Scientist: The target is a putative AraC family transcriptional regulator from Gammaproteobacteria, possibly just one domain of it.

Target sequence: MTASLIQAGHFHAATSQPLRNVLIYAPTIIWVAQGEKRLWWHEETLNYTESDWLVSPASHYLTFVNEPTQLPFHSRTLTFLTPPPSDWVIESEQQKDNNTMRIKVTPTLAFCFETLFEMANSGLTREAQKQFLYGFYAELKQAGALHKLFPHQTTEIKEKLAQYLNVNPGHDHKVETVAEHFFMSRATLNRKLAAENTTFRQVLTNVRMVYALGLMQQSRSQLSVALSCGYQSETRFANRFKQTFGITPKEYVRTL

Starting minibinder: DPEEVQRMLAFLKGMAQAFLPNLLQQVSSVPGDDELDALLREAAEAVSRLMSVKPPDSFEEVRRWRTRLLRLFFRAAAELREAQRRR

Predicted complex (target, then binder):
């Protein structure tokens, strides 16, 4: 099993597609190609089309609606599983850009995104992928935007946990085994997560539900998706999906 | 915008200069393979030509270079992974 440096996603909607509480488990760029994404964020409504990226650091939960126009909604995502050098983030912050959820798309940034999007799952070695990735981080730093994805603050344990679980979301993860991976007891891991206002089970559930969104874009059967997410029952999967996102899996599939 | 074209080209040149030597270093650890060798020679020739490219008038010319290089790099990397698996 080879850990990816980035993950690329492709999302579409033929009708209005509202989703609540979508976990950003690692820093993510979302680029709308067609239609509009409307995000509710800190008492504001933010709209995204092709001219600006929606950007988020890890551990945010996004509530949004994807709206088609005359044509279906389409977006692409890049999720970054390998951070830049920390001094590059500090340098980026010197430029005092206060818009934390948005990057204006320039031709150079578009070119870099497209290159990384094609590179994802390309069969390149990790070392080779890193060269593409660091080139993009350098361009984001030059644009004063790198810190919008990678704030220089200490990474929370819930973020590390979500990224660890995302390697194989459907696996039967035991808290004891995962805690050992982080060099701590189960009790210590649970205590640290509680201090961050979450639990092991809650993080695992959210990782699995976000994984399900991507799988369902691929026209897979709902039983197949449920099994891939570690659920033996479609009913339990569907209930958790609705509880998480505010719509059922069937309602989500109807928007596709 | 000539500055954007120049930055796009510089990004592509920098990536290619870092990628090809990294790939060639890994090839030394696997048995010879005629298809892999041919792809590596083709990639090296493409990178060599890229390094002498002057900023063109259009983004599309830089995008065509990207398409060509990524195709060669992805094919070579896939063949290398297959050779490593058979080892």
């Amino acid at each position: 099993m080879t850990a990816s440096l980035i993950q690329a996603g492709h999302f579409h909607a033929a009708t209005s597609q509202p989703l609540r509480n979508v976990l950003i488990y690692a820093p993510t760029i979302i680029w709308v190609a067609q239609g509009e994404k409307r995000l509710w964020w800190h008492e504001e409504t933010l709209n995204y089309t092709e001219s600006d990226w929606l950007v988020s650091p890890a551990s945010h939960y996004l509530t949004f609606v994807n709206e088609p126009t005359q044509l279906p909604f389409h977006s692409r995502t890049l999720t970054f599983l390998t951070p830049p050098p920390s001094d590059w983030v500090i340098e980026s912050e010197q430029q005092k850009d206060n818009n934390t959820m948005r990057i204006k798309v320039t031709p150079t940034l578009a070119f870099c995104f497209e290159t990384l999007f094609e590179m994802a799952n390309s069969g390149l070695t990790r070392e080779a992928q890193k060269q593409f990735l660091y080139g993009f981080y350098a361009e984001l730093k030059q644009a004063g935007a790198l810190h919008k994805l990678f704030p220089h603050q200490t990474t929370e344990i819930k973020e590390k946990l979500a990224q660890y679980l995302n390697v194989n979301p459907g696996h039967d993860h035991k808290v004891e085994t995962v805690a050992e991976h982080f060099f701590m007891s189960r009790a210590t891991l649970n205590r640290k997560l509680a201090a961050e206002n979450t639990t092991f089970r809650q993080v695992l559930t959210n990782v699995r539900m976000v994984y399900a969104l991507g799988l369902m874009q691929q026209s897979r059967s709902q039983l197949s998706v449920a099994l891939s997410c570690g659920y033996q029952s479609e009913t339990r999967f569907a209930n958790r999906f609705k509880q998480t996102f505010g719509i059922t899996p069937k309602e989500y599939v109807r928007t596709l | 915008d000539p500055e954007e074209v120049q930055r796009m080209l510089a990004f592509l040149k920098g990536m290619a200069q870092a990628f090809l030597p990294n790939l060639l270093q890994q090839v030394s650890s696997v048995p010879g393979d005629d298809e892999l060798d041919a792809l590596l020679r083709e990639a090296a020739e493409a990178v060599s030509r890229l390094m002498s490219v002057k900023p063109p008038d259009s983004f599309e010319e830089v995008r065509r270079w990207r398409t060509r290089l990524l195709r060669l790099f992805f094919r070579a990397a896939a063949e290398l992974r297959e050779a490593q698996r058979r080892r």

Colleague: All the structures and binding effects here are computed rather than measured.

Scientist: The first design changes the binder's arginine 7 to lysine and phenylalanine 74 to tyrosine. Arg7, in helix 1, touches target Thr108, and Phe74, in helix 3, lies against target Glu118, Met119, Ser122 and Leu124. Would it bind better or worse?

Colleague: Much worse, by prediction. Lys7 still touches target Thr108, but Tyr74 loses target Glu118 and Met119. The added hydroxyl may fit poorly in that partly greasy patch, though either change could be responsible. The starting design remains the parent sequence.

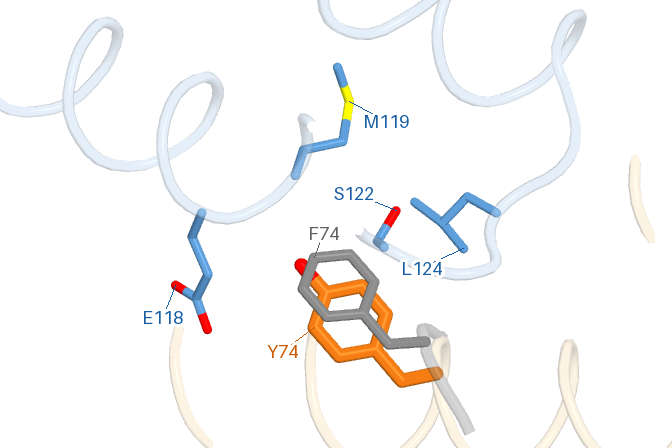
Phenylalanine 74 to tyrosine near target Glu118, Met119, Ser122 and Leu124, with the old side chain gray, the new one orange and the target blue. Each close-up shows one of several predicted models, with close polar atoms joined by dashes; only those that persist from model to model count as bonds in the text.

Scientist: Binder Asn22, in helix 1, only grazes target Thr125, Glu127 and Ala128. Is asparagine 22 to valine likely to make the binder stickier?

Colleague: Yes, it is predicted to be far stickier. Val22 settles against target Glu127, Ala128 and Gln131. A compact nonpolar group probably suits the alanine and the carbon stems of its neighbors better than an amide does. This becomes the parent sequence.

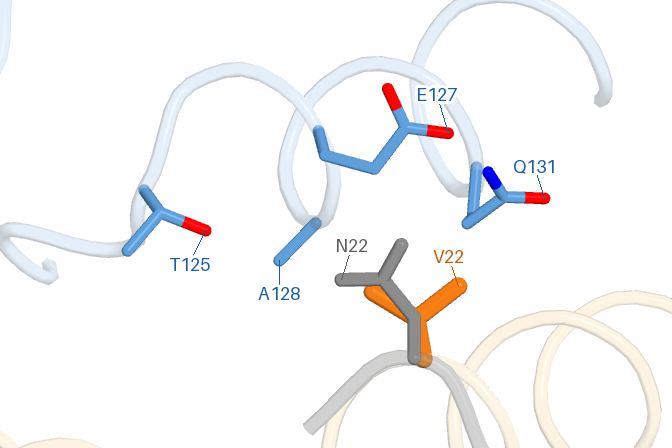
Asparagine 22 to valine, with target Thr125, Glu127, Ala128 and Gln131.

Scientist: Further along helix 1, binder Gln26 hydrogen-bonds to target Thr125, while binder Ser29 has no lasting contact. Is changing glutamine 26 to glutamate and serine 29 to glutamate harmful or helpful?

Colleague: Helpful, the predictions suggest. Glu26 keeps the hydrogen bond and also rests against target Thr125, while Glu29 stays clear of the target. A carboxylate is a good acceptor for a threonine hydroxyl, but the credit can't be split between the changes. Both enter the parent sequence.

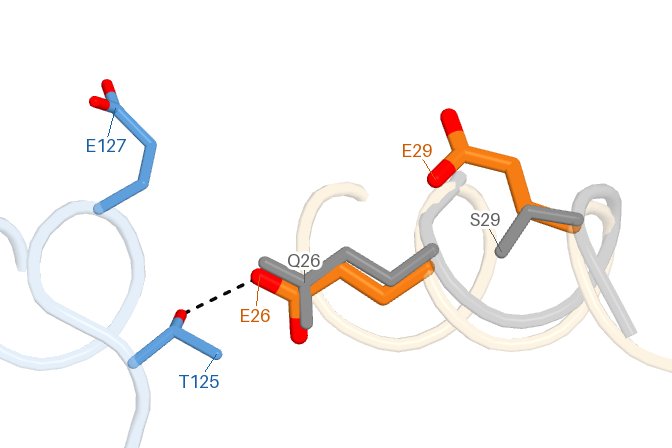
Glutamine 26 to glutamate and serine 29 to glutamate, with target Thr125 and Glu127.

Scientist: Binder Leu12, in helix 1, touches target Phe111, and Glu26 has that hold on target Thr125. Do leucine 12 to isoleucine and glutamate 26 to aspartate help or hurt?

Colleague: They hurt predicted binding badly, and the binder can't be placed reliably. Isoleucine branches closer to the backbone and aspartate is shorter, so either might miss its partner, but there are no dependable contacts to check. Neither is kept.

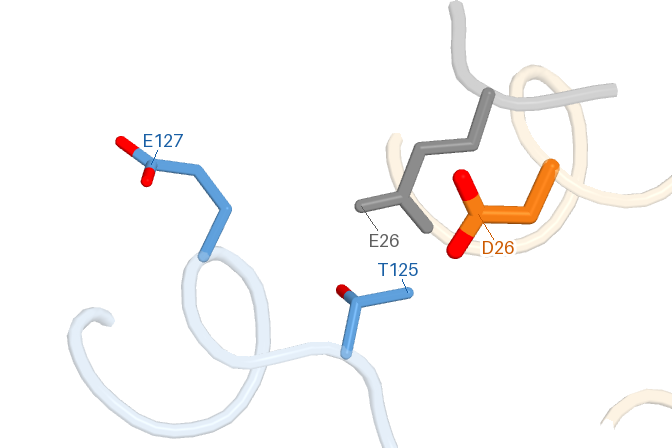
Glutamate 26 to aspartate, with target Thr125 and Glu127.

Scientist: What is your verdict on glutamate 4 to tryptophan with alanine 18 to serine, both in helix 1? Glu4 touches target Pro107 and hydrogen-bonds to the side chain and backbone of target Thr108. Ala18 meets target Gln131.

Colleague: A hindrance, as modelled. Trp4 lies along target Thr106, Pro107 and Thr108, but only its backbone still hydrogen-bonds there. Ser18 gains a hydrogen bond to target Gln131, which binder Phe19 now touches too. These gains may not repay the lost glutamate bonds, though serine could also weaken the helix. The parent sequence stands.

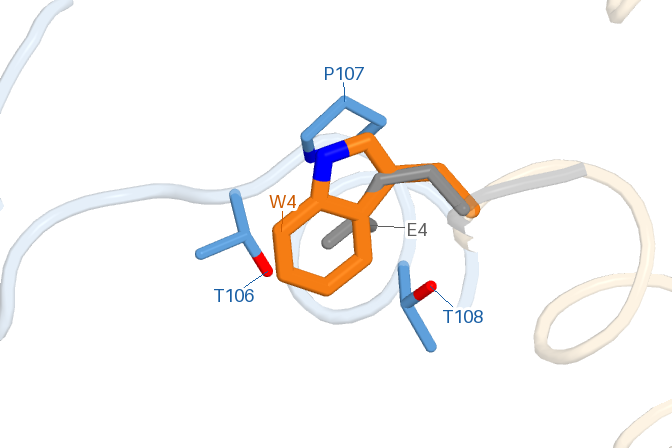
Glutamate 4 to tryptophan, with target Thr106, Pro107 and Thr108.

Scientist: In the parent sequence, Arg7 touches target Thr108 and forms a salt bridge with target Glu139. Binder Phe59, in helix 3, leans on target Pro107. Which way do arginine 7 to isoleucine and phenylalanine 59 to serine shift affinity?

Colleague: Downward; predicted affinity drops sharply. Ile7 still reaches target Thr108 but cannot form the salt bridge, and Ser59 loses the proline. Both losses may matter, and both changes are dropped.

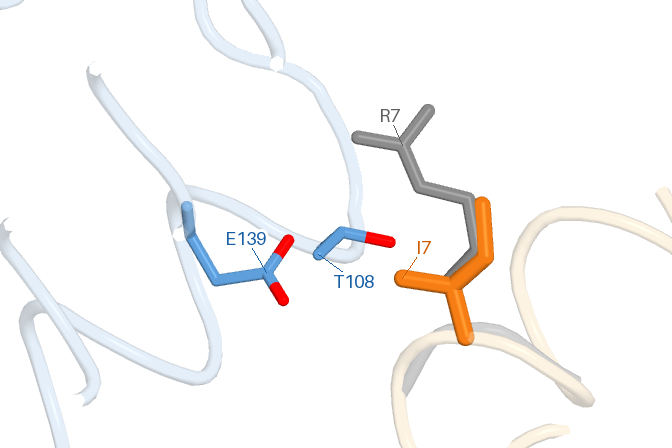
Arginine 7 to isoleucine, with target Thr108 and Glu139.

Scientist: Would the binder do better or worse with just phenylalanine 59 to valine, replacing that ring beside target Pro107?

Colleague: Worse, according to the prediction. Val59 makes no sustained contact with the target. Like serine, it is probably too short, so being nonpolar isn't enough, and an aromatic face makes a good partner for proline. Phe59 stays.

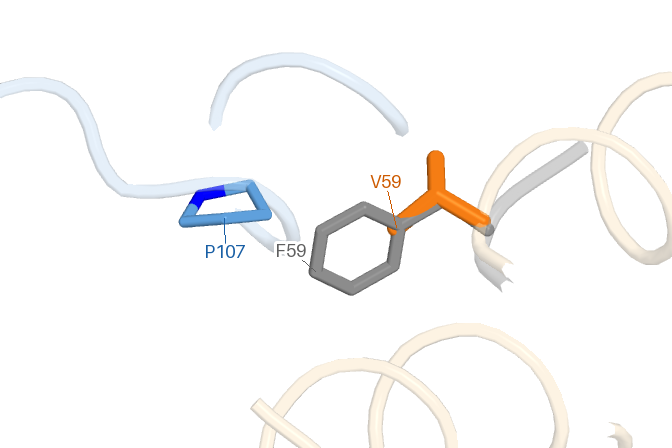
Phenylalanine 59 to valine, with target Pro107.

Scientist: Binder Met8, in helix 1, touches target Pro107, Thr108 and Phe111, and binder Val62, in helix 3, touches the same Phe111. Are methionine 8 to alanine and valine 62 to leucine likely to make the binder stickier?

Colleague: Yes, stickier in the prediction. Ala8 gives up the proline but keeps its other partners, and Leu62 still meets target Phe111. Binder Phe59 now reaches that ring too, while binder Arg63 gains a salt bridge to target Glu114 and binder Arg66 nestles against that glutamate. Moving bulk from one helix to the other may seat helix 3 better, though neither change is isolated. The pair joins the parent sequence.

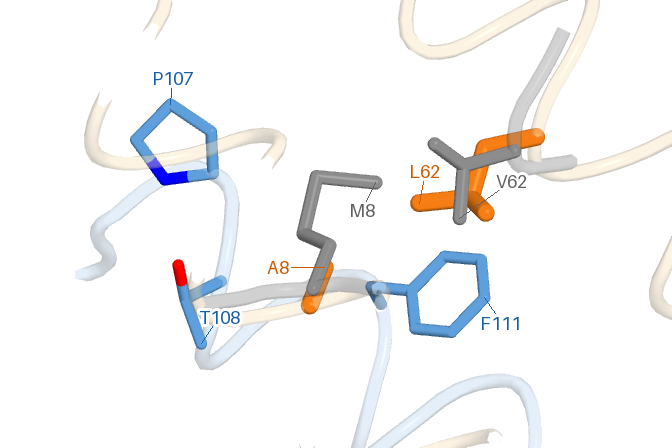
Methionine 8 to alanine and valine 62 to leucine, with target Pro107, Thr108 and Phe111.

Scientist: Back to binder Phe74, against target Glu118, Met119, Ser122 and Leu124. Is phenylalanine 74 to methionine harmful or helpful?

Colleague: Harmful, as computed. Met74 retains only target Ser122. Binder Ala77 picks up target Leu124, but the salt bridge from binder Arg63 to target Glu114 disappears. Since tyrosine also loses contacts here, the patch seems to prefer a plain, rigid ring. Phe74 stays.

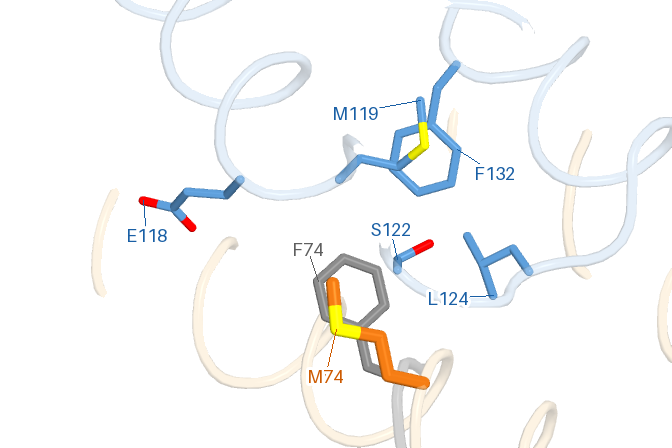
Phenylalanine 74 to methionine, with target Glu118, Met119, Ser122, Leu124 and Phe132.

Scientist: Binder Leu9, in helix 1, has no regular contact with the target. Does leucine 9 to arginine help or hurt?

Colleague: It hurts predicted binding. Arg9 doesn't engage the target either, so the contacts offer no explanation. Perhaps the leucine supports the binder's own fold, and it is retained.

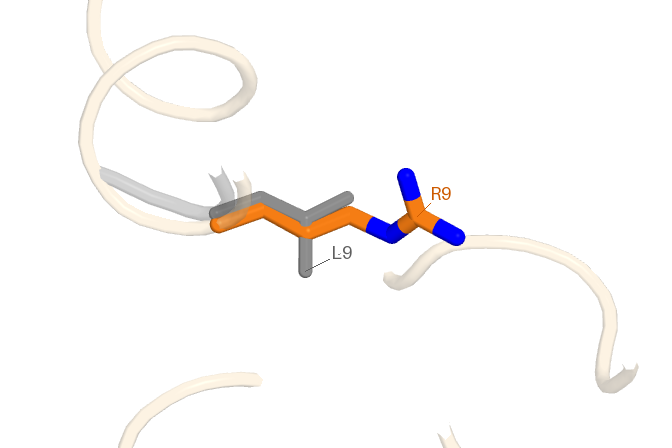
Leucine 9 to arginine, with no target residue close enough to draw.

Scientist: How do you judge glutamate 4 to aspartate with phenylalanine 11 to methionine? Glu4 has its hydrogen bonds to target Thr108, and Phe11, also in helix 1, sits among target Phe111, Cys112, Thr115 and Gly135.

Colleague: A severe hindrance in the prediction, with no trustworthy binding arrangement. Aspartate may fall short of the threonine, and methionine may poorly fill the space that the target's glycine leaves for a ring. The blame can't be assigned, and neither is carried forward.

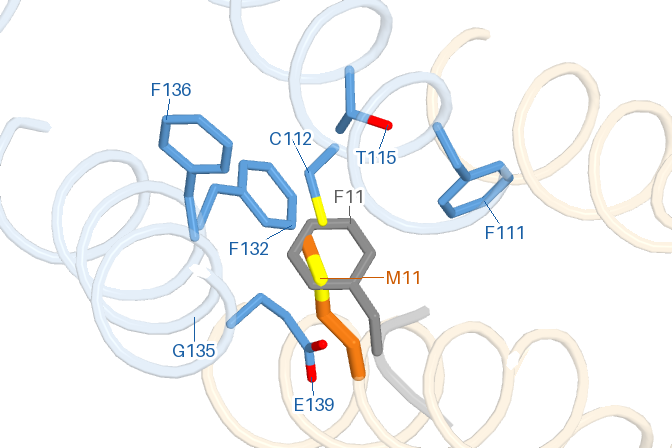
Phenylalanine 11 to methionine, with surrounding target residues including Phe111, Cys112, Thr115 and Gly135.

Scientist: Binder Pro56, in a loop, and Arg87, at the chain's end, make no persistent target contact. Which direction does affinity take with proline 56 to isoleucine and arginine 87 to glutamine?

Colleague: Neither; predicted affinity is about the same. Both new residues stay off the target, which probably explains the tolerance, although binder Arg66 sits less snugly against target Glu114. The parent sequence is unchanged.

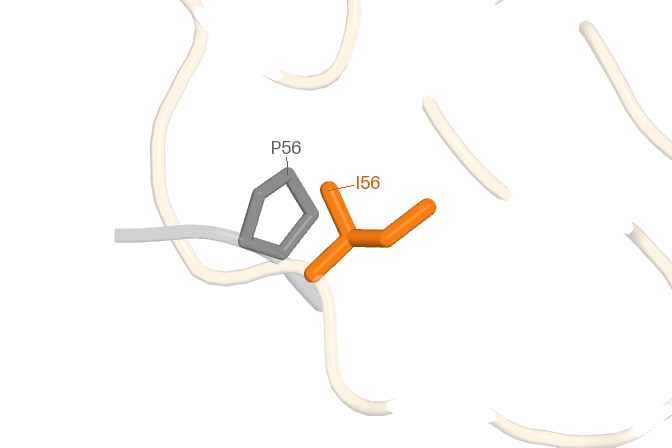
Proline 56 to isoleucine, with no target residue near enough to show.

Scientist: Binder Glu4 bonds to target Thr108, and binder Ala8 touches target Thr108 and Phe111. Would binding be better or worse after glutamate 4 to arginine and alanine 8 to lysine?

Colleague: It is expected to be far worse, and no convincing complex emerges. Arginine cannot accept hydrogen bonds as glutamate does, and lysine may force a charge into a tight, nonpolar spot. Either could be enough, and both are discarded.

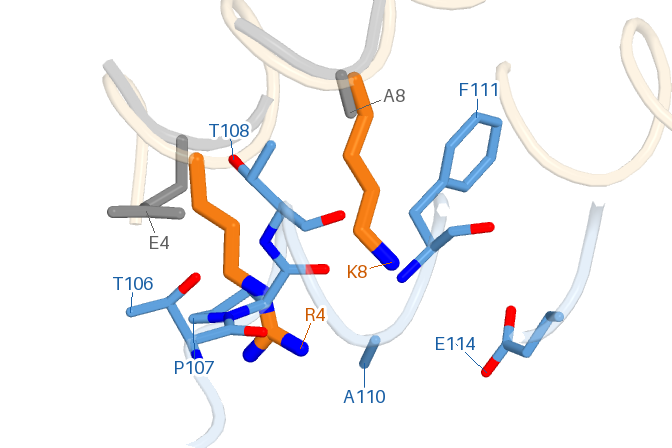
Glutamate 4 to arginine and alanine 8 to lysine, laid onto the parent sequence's pose near target Pro107, Thr108, Phe111 and Glu114.

Scientist: Binder Leu12 touches target Phe111. Binder Arg66, in helix 3, hydrogen-bonds to that residue's backbone and to target Thr115, and forms a salt bridge with target Glu114. Are leucine 12 to valine and arginine 66 to histidine likely to make it stickier?

Colleague: No, it is predicted to be much less sticky, with its position on the target uncertain. Histidine is shorter and mostly neutral, so it probably can't reproduce arginine's network, and valine may also fall short of the target's ring. The parent sequence stays.

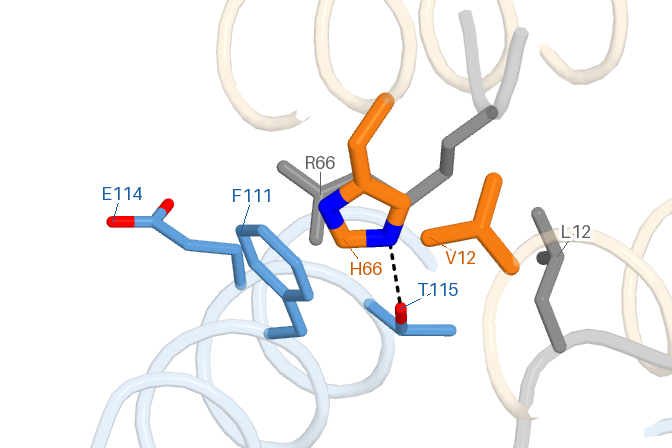
Arginine 66 to histidine and leucine 12 to valine, with target Phe111, Glu114 and Thr115.

Scientist: Is leucine 12 to glutamate with glutamate 26 to leucine harmful or helpful? Those are again the binder's contacts with target Phe111 and Thr125, respectively.

Colleague: Very harmful in the prediction, which settles on no reliable placement. Glu12 would bring a charge to an aromatic ring, and Leu26 cannot hydrogen-bond to the threonine hydroxyl. Both are plausible causes, and neither change is adopted.

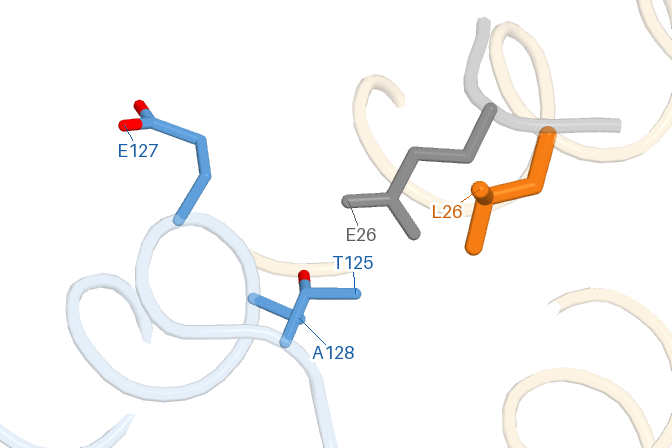
Glutamate 26 to leucine, laid onto the parent sequence's pose beside target Thr125, Glu127 and Ala128.

Scientist: Do glutamate 4 to leucine and arginine 63 to serine help or hurt? Glu4 bonds to target Thr108, while Arg63, in helix 3, lies against target Phe111 and pairs with target Glu114.

Colleague: They hurt greatly, as modelled. Leu4 keeps target Pro107 and its own backbone bond to target Thr108, but the side-chain bonds vanish. Ser63 merely brushes target Phe111 and has no salt bridge. Binder Arg7 shifts from target Thr108 to Gln142, binder Phe59 reaches target Thr108, and binder Arg66 loosens against target Glu114. Losing polar anchors on both helices probably unsettles the fit, so the parent sequence holds.

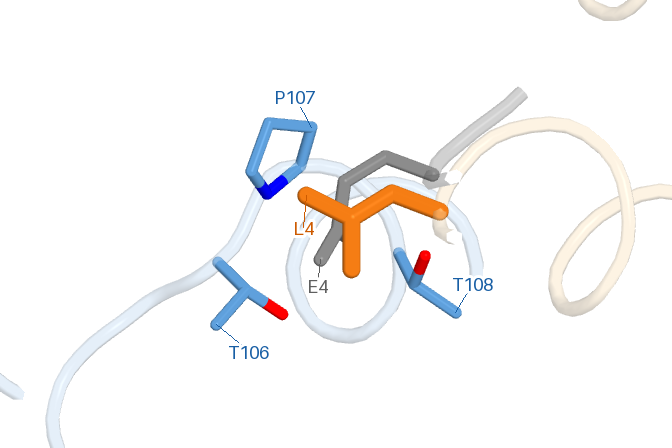
Glutamate 4 to leucine, with target Thr106, Pro107 and Thr108.

Scientist: Binder Arg81, late in helix 3, touches target Gly123 and hydrogen-bonds to the backbone of target Ser122 and Gly123. Is arginine 81 to glutamine a help, a hindrance or neither?

Colleague: Neither, really; predicted binding is similar. Gln81 loses those bonds and only skims target Thr2 and Gly123. At the interface's rim, water may replace such bonds at little cost. The change isn't kept.

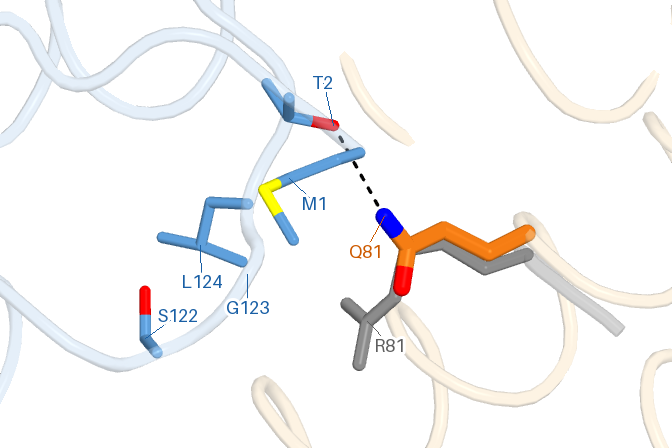
Arginine 81 to glutamine, with target Thr2, Ser122, Gly123 and Leu124.

Scientist: Which design comes out best overall?

Colleague: The one carrying Ala8, Val22, Glu26, Glu29 and Leu62. It is predicted to bind far better than the start, with a confidently modelled interface.

Its sequence is: DPEEVQRALAFLKGMAQAFLPVLLQEVSEVPGDDELDALLREAAEAVSRLMSVKPPDSFEELRRWRTRLLRLFFRAAAELREAQRRR

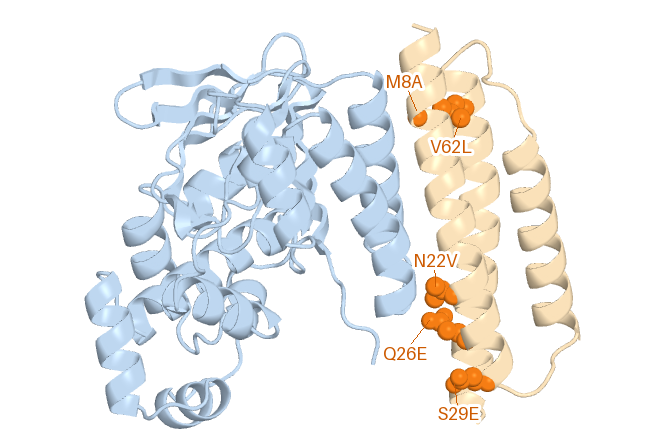
The final complex, with the target pale blue, the binder pale orange and the side chains that differ from the start as orange spheres.

Scientist: So what does this target want from a binder?

Colleague: The predictions favor a nonpolar core spread over helices 1 and 3. Binder Phe11, Leu12, Phe59 and Leu62 surround target Phe111, with a small Ala8 alongside, while binder Met15, Phe19 and Leu70 cover target Phe132. Single changes support phenylalanine at binder positions 59 and 74, and a compact nonpolar valine at 22.

Around that core, they favor polar side chains with enough reach: binder Glu4 for target Thr108, Glu26 for target Thr125, and Arg63 and Arg66 for target Glu114. These preferences, like those at binder positions 7, 8, 11, 12 and 62, rest on paired changes and are less certain.

They argue against shrinking the aromatic residues, shortening or removing the polar anchors, and putting charge beside target Phe111 at binder position 8 or 12. Binder positions 56, 81 and 87 look tolerant, but Leu9 shows that a residue can matter to predicted binding without touching the target.